The target is a Streptomyces protein containing a peptidoglycan binding-like domain, and the sequence shown may be only one domain of it.

Target sequence: MPTSPASRTTPAVAPVLRRGDHGPQVAELQLRLWQLDLYDGRVDGVYTRTVEDAVRSYQLARGIGDDTLGVYGAATRASLESETSEP

Starting nanobody: QVQLVESGGGLVQPGGSLRLSCVDSRSSSSIYSRNWYRQAPGKERELVAALFPFDLTAYADSVKGRFTISRDNAKNTVYLQMRDLKPEDTAVYYCNLRDQRSGENTPWGQGTQVTVSS

Backbone model:
């Protein structure tokens, strides 16, 4: 039986997302990138090469140096969430 | 193939509310996004609201905070709840579905007219 799910975990434990990942967090990323016209593909929750390219473009446009290019880490997430609407 | 059937439009005064409906058996599947568009006379059809997999949503800036997209899977129905309607919301409203794996969209239906006038 599961113990208390991570629902009590603070946002500081937000996952890093990268090529090959899937799920609702990737779908949210896709929609936030879509809001900035950086992603026009499907919102299926799959971190494809297209998503990776969009994340890289975003990071370069915003001068984000603390995350690996094409990897959606904490610095990139904080920046993207600050300028997009929660989907 | 078969277009969806929109309903629930009508004439309302500014500040009024309407709820649009769209019925299709595919709308209950998690691989589809459910989309509402509108087209005013002389303008291009524009996306108004979308309900994506994982219940994520997107809205046009002009309707954020006023419109809410939702679904009732038991009825195979997608809704657009419109509140605080303005004359600029006057348009024919259309729904369609998009298969998120293939990118294919359902064809347009006849739409439902929404007119906001005093």
């Amino acid at each position: 039986m599961p113990t208390s799910p991570a629902s009590r975990t603070t946002p500081a434990v937000a996952p890093v997302l990268r090529r090959g990942d899937h799920g609702p967090q990737v779908a949210e990323l896709q929609l936030r990138l879509w809001q900035l016209d950086l992603y026009d593909g499907r919102v299926d929750g799959v971190y494809t090469r297209t998503v990776e390219d969009a994340v890289r473009s975003y990071q370069l446009a915003r001068g984000i140096g603390d995350d690996t290019l094409g990897v959606y880490g904490a610095a990139t997430r904080a920046s993207l969430e600050s300028e997009t609407s929660e989907p | 193939q078969v277009q969806l059937v929109e309903s629930g439009g009508g004439l309302v005064q500014p500040g009024g509310s309407l709820r649009l409906s769209c019925v299709d058996s595919r709308s209950s599947s998690s691989i589809y996004s459910r989309n509402w568009y509108r087209q005013a006379p002389g303008k291009e059809r524009e996306l108004v609201a979308a309900l994506f997999p994982f219940d994520l949503t997107a809205y046009a800036d002009s309707v954020k905070g006023r419109f809410t997209i939702s679904r009732d899977n038991a009825k195979n129905t997608v809704y657009l709840q419109m509140r605080d309607l303005k004359p600029e919301d006057t348009a024919v409203y259309y729904c369609n579905l998009r298969d998120q794996r293939s990118g294919e969209n359902t064809p347009w239906g006849q739409g439902t007219q929404v007119t906001v006038s005093s």

The site combines the target's helical residues Pro24, Ala27, Glu28, Leu31, Trp34 and Gln35 with a loop from Asp40 to Gly45 and the tail from Ser85 to Pro87. Numbering runs sequentially along each chain, without an antibody scheme. None of these nanobodies has been made or assayed, so every structure and outcome is a prediction. Each mutant is built from, and compared with, the best so far, called the working design.

## A58F

The starting nanobody has no reliable placement on the target, so Ala58 in CDR2 has no contacts to assign. What does A58F do?

Predicted binding is stronger, and this mutant becomes the working design. Phe58 lies against the target's Trp34, whose broad ring probably offers a surface that alanine is too short to cover.

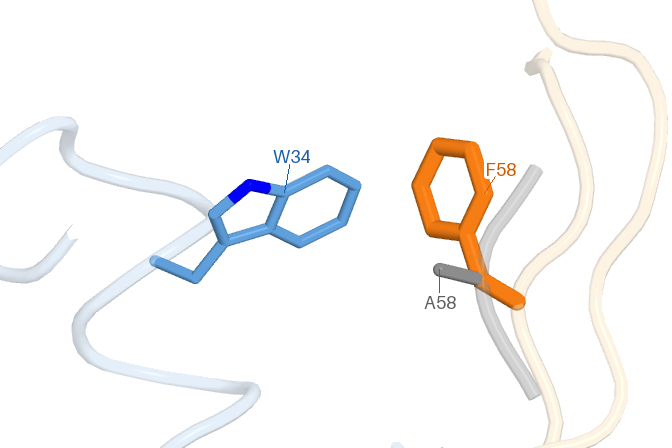
A58F beside the target's Trp34, with the old side chain gray, the new one orange and target residues blue. Dashes in these pictures mark polar contacts in a single prediction; the discussion ignores those that don't recur across predictions.

## F58Y and Q100E

Phe58 meets the target's Trp34, while Gln100 in CDR3 rests on the target's Val43 and hydrogen-bonds to its backbone. How does the pair F58Y and Q100E fare?

It ranks far lower and is dropped, having no dependable pose. The added hydroxyl could be responsible, or glutamate's inability to donate a hydrogen bond; this mutant cannot separate them.

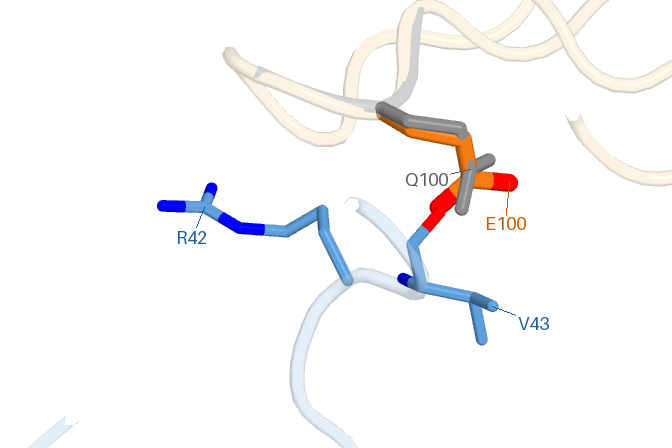
Q100E laid onto the earlier design's pose, near the target's Arg42 and Val43.

## T57S

Thr57 in CDR2 only grazes the target's Pro87. What follows when T57S removes a methyl group?

Predicted affinity falls sharply and the placement becomes uncertain, so Thr57 stays. So slight a contact does not explain the loss.

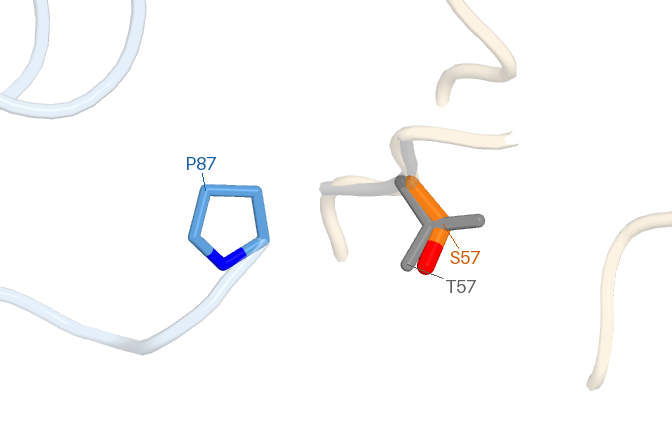
T57S laid onto the earlier design's pose, near the target's Pro87.

## F52L

Phe52 in CDR2 sits against the target's Leu31 and Val43. How does F52L, another hydrophobic side chain, compare?

The predicted effect is strongly negative, with no trustworthy pose, and Phe52 is kept. Leucine may lack the reach and flat face needed to bridge the target's helix and loop.

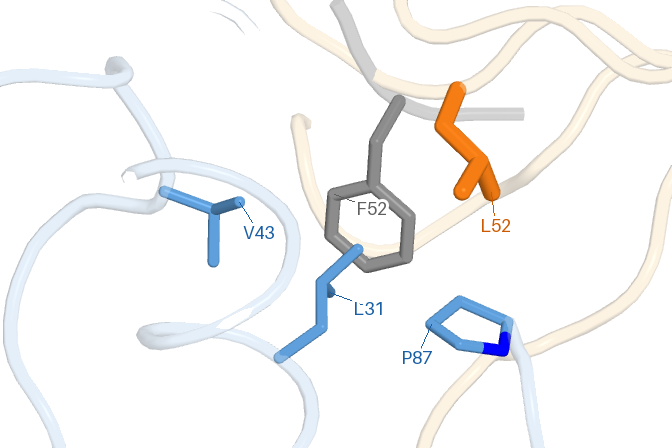
F52L with the target's Leu31, Val43 and Pro87.

## G103N

Gly103 in CDR3 brushes the target's Arg42. What happens when G103N adds a small amide?

The mutant ranks lower and is set aside. Its position on the target is unresolved; perhaps a polar group here gives up water without finding a partner.

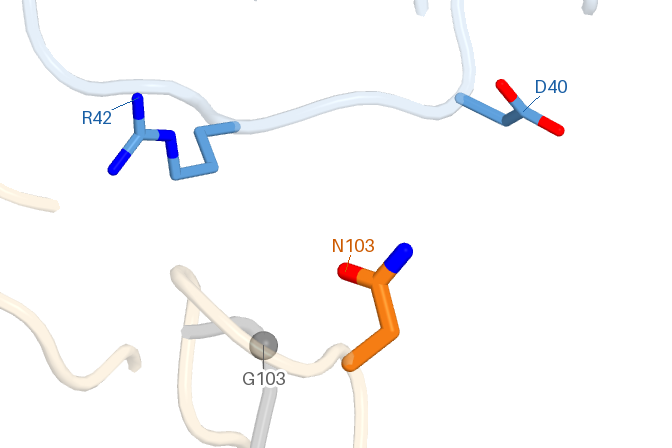
G103N near the target's Asp40 and Arg42.

## F54S

Phe54 in CDR2 covers the target's Gly23, Pro24 and Ala27. Where does F54S leave the design?

Predicted binding is much weaker, the pose is no longer reliable, and the edit is discarded. These small target residues form a largely nonpolar patch, which serine probably leaves uncovered.

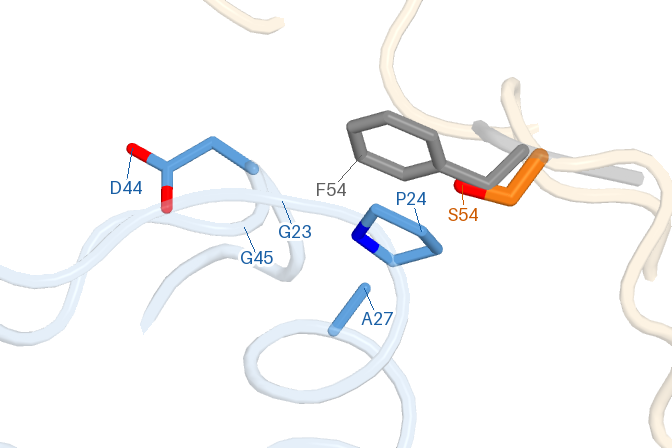
F54S laid onto the earlier design's pose, near the target's Gly23, Pro24 and Ala27.

## F58K

Phe58 still leans on the target's Trp34. Lysine can pair its charge with an aromatic ring, so what does F58K bring?

Predicted affinity falls steeply, and Phe58 remains. No clear binding arrangement emerges, suggesting that a flexible, charged chain is a poor substitute for a nonpolar face here.

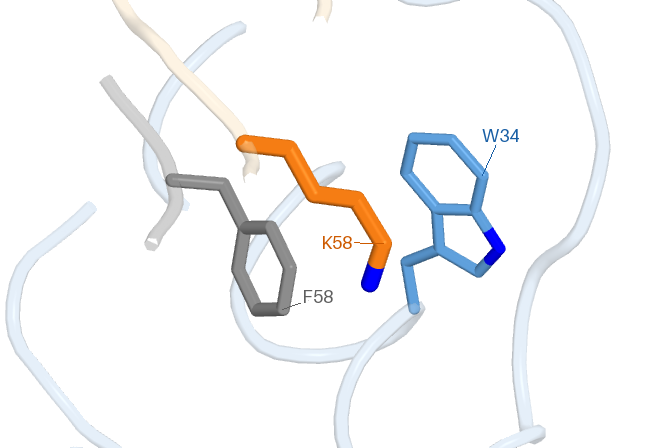
F58K beside the target's Trp34.

## L56V

Leu56 in CDR2 touches the target's Ala27, Glu28 and Pro87. What is the effect of shortening it with L56V?

This mutant ranks far lower, lacks a settled pose and goes no further. Valine branches closer to the backbone and may not reach both the target's helix and its tail.

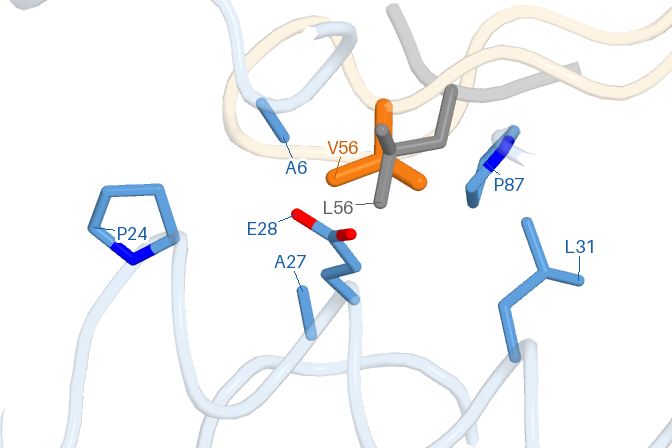
L56V among target residues including Ala27, Glu28, Leu31 and Pro87.

## F52Y

Phe52 contacts the target's Leu31 and Val43. How does F52Y, which keeps the ring and adds a hydroxyl, perform?

Predicted binding is far weaker and the placement doubtful, so the working design is unchanged. Together with F52L, this suggests a snug, greasy spot that suits a ring without a polar tip.

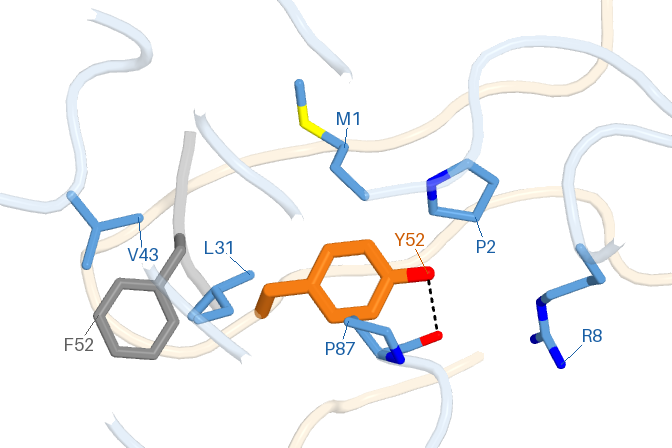
F52Y with target residues including Leu31, Val43 and Pro87.

## F54H

Phe54 lies over the target's Gly23, Pro24 and Ala27. What comes of F54H, a smaller and more polar ring?

The predicted effect is heavily negative, and the edit is left behind. As with serine, no dependable pose remains, so this patch seems to favor a large nonpolar surface.

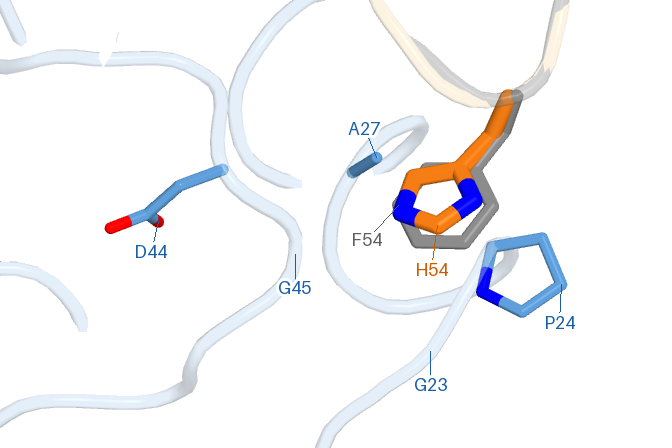
F54H laid onto the earlier design's pose, near the target's Gly23, Pro24 and Ala27.

## G103H

Gly103 makes only glancing contact with the target's Arg42. How does G103H play out?

It ranks much lower, with an uncertain placement, and is not kept. Both polar replacements fare poorly in this working design, though the faint original contact says little about why.

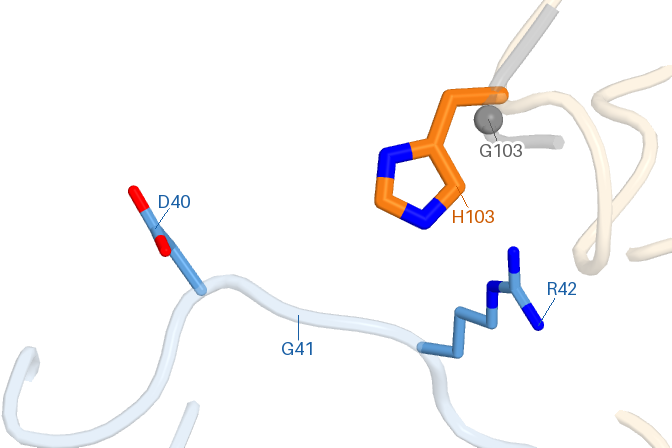
G103H near the target's Asp40, Gly41 and Arg42.

## S102Y

Ser102 in CDR3 also skims the target's Arg42. What does the larger side chain of S102Y do?

Predicted affinity falls a long way, so Ser102 stays. There is no reliable pose to inspect; the ring might crowd the interface or reshape CDR3.

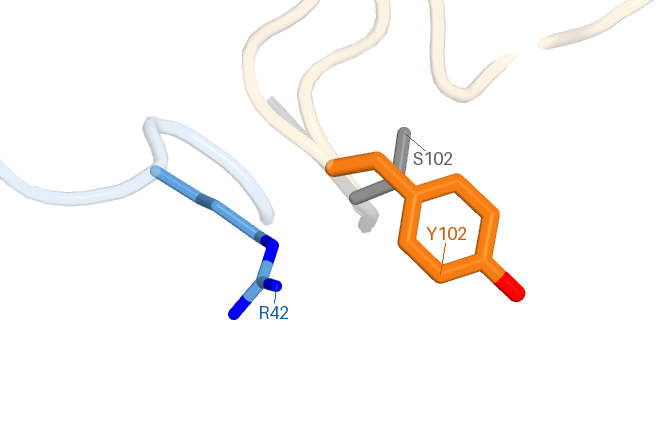
S102Y near the target's Arg42.

## Y32N

Tyr32 in CDR1 has no steady contact with the target. What changes with Y32N?

Predicted binding is stronger, and Y32N joins A58F in the working design. Asn32 hydrogen-bonds to the backbone of the target's Val43, and the binder's Pro53 now rests against that valine. Meanwhile, the binder's Gln100 loses its bond to the Val43 backbone, and its Arg101 loses a backbone hydrogen bond to the target's Arg42. The short amide apparently takes over as Val43's partner, in an exchange that helps overall.

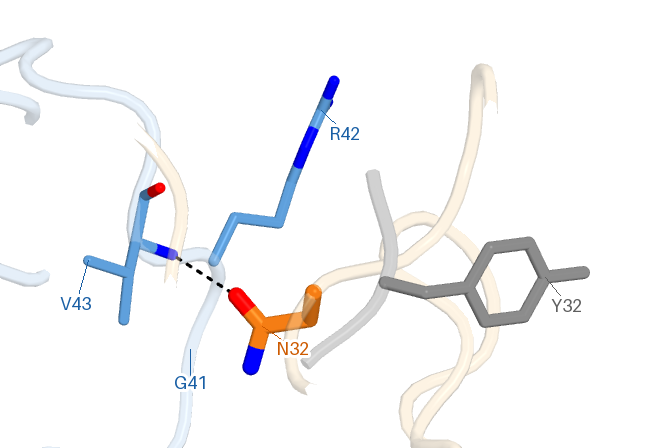
Y32N near the target's Gly41, Arg42 and Val43, with the old binder laid onto the new pose.

## R101A and G103L

In the current working design, neither Arg101 nor Gly103 in CDR3 touches the target consistently. How do R101A and G103L fare together?

Predicted affinity rises greatly, and both edits are carried forward. Ala101 makes a backbone hydrogen bond to the target's Arg42, while Leu103 settles against the target's Gly41 and Arg42.

Leucine may suit the hydrocarbon stretch of that arginine better than asparagine or histidine, although those were tried before Y32N. Removing the binder's Arg101 may also ease repulsion between positive charges. Neither edit is tested alone, so the credit belongs to the pair.

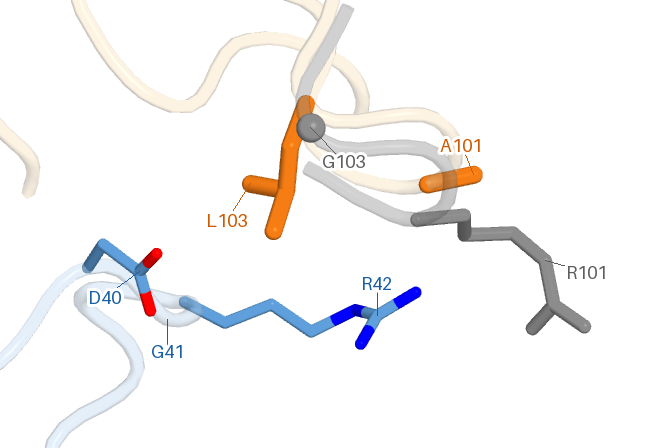
R101A and G103L near the target's Asp40, Gly41 and Arg42.

## F58V

Phe58 now contacts both Trp34 and Gln35 on the target. What results from F58V, which is smaller but still nonpolar?

The mutant ranks lower, and Phe58 is retained. Val58 keeps the Trp34 contact but misses Gln35. The binder's Phe52 also loses touch with Trp34, and its Phe54 with the target's Asp44. The larger ring probably helps seat the whole of CDR2.

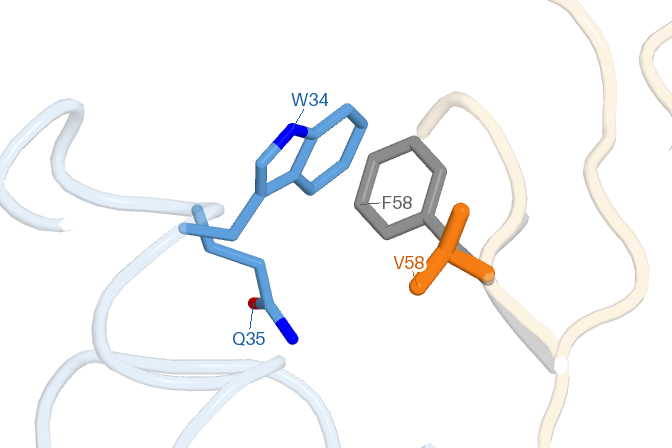
F58V beside the target's Trp34 and Gln35.

## N32A

Asn32 hydrogen-bonds to the backbone of the target's Val43. What happens when N32A trims it to a methyl group?

The predicted effect is strongly negative, so Asn32 stays. Ala32 makes no steady contact, and the binder's Leu103 slips off the target's Arg42. The benefit of Y32N therefore seems to depend on the amide, beyond simply removing tyrosine's bulk.

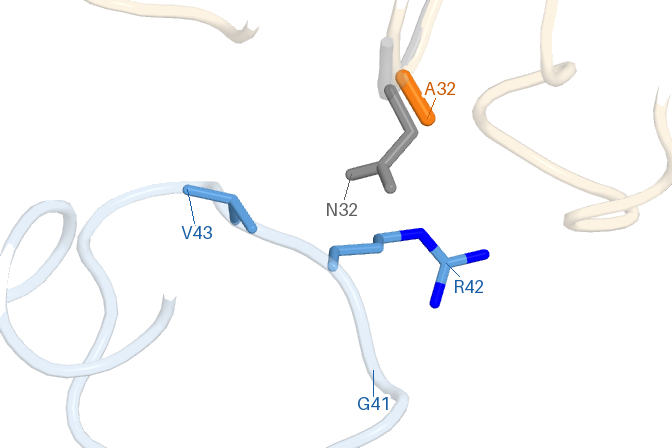
N32A near the target's Gly41, Arg42 and Val43.

## What the predictions favor

The best design carries Y32N, A58F, R101A and G103L. It ranks far higher than the start and has a confidently modelled interface.

Final nanobody: QVQLVESGGGLVQPGGSLRLSCVDSRSSSSINSRNWYRQAPGKERELVAALFPFDLTFYADSVKGRFTISRDNAKNTVYLQMRDLKPEDTAVYYCNLRDQASLENTPWGQGTQVTVSS

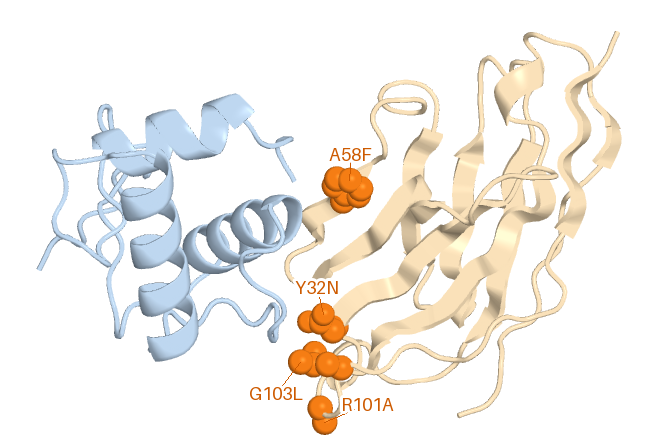
The whole final complex, with the target pale blue, the binder pale orange and side chains that differ from the start as orange spheres.

Over the target's helical surface, the predictions favor large nonpolar side chains in CDR2. The binder's Phe52 spans Leu31, Trp34 and Val43; Phe54 covers Pro24, Ala27 and Asp44; Leu56 reaches Ala27, Leu31 and Pro87; and Phe58 meets Trp34 and Gln35. The binder's Pro53 and framework Leu47 add contacts with Val43 and Trp34, respectively, though neither is varied.

Along the target's loop, they favor hydrogen bonds involving backbone atoms. The binder's Asn32 supplies a short amide for the Val43 backbone, Arg98 bonds to the Asp40 backbone, and Gln100 and Ala101 use their own backbones to engage Arg42. Leu103, introduced with Ala101, adds nonpolar cover over Gly41 and Arg42.

They disfavor smaller or more polar replacements at binder positions 52, 54, 56 and 58, and loss of the amide at 32. Lightly contacting positions also call for care: serine at 57, tyrosine at 102, and asparagine or histidine at 103 all weaken predicted binding in the designs where they are tried.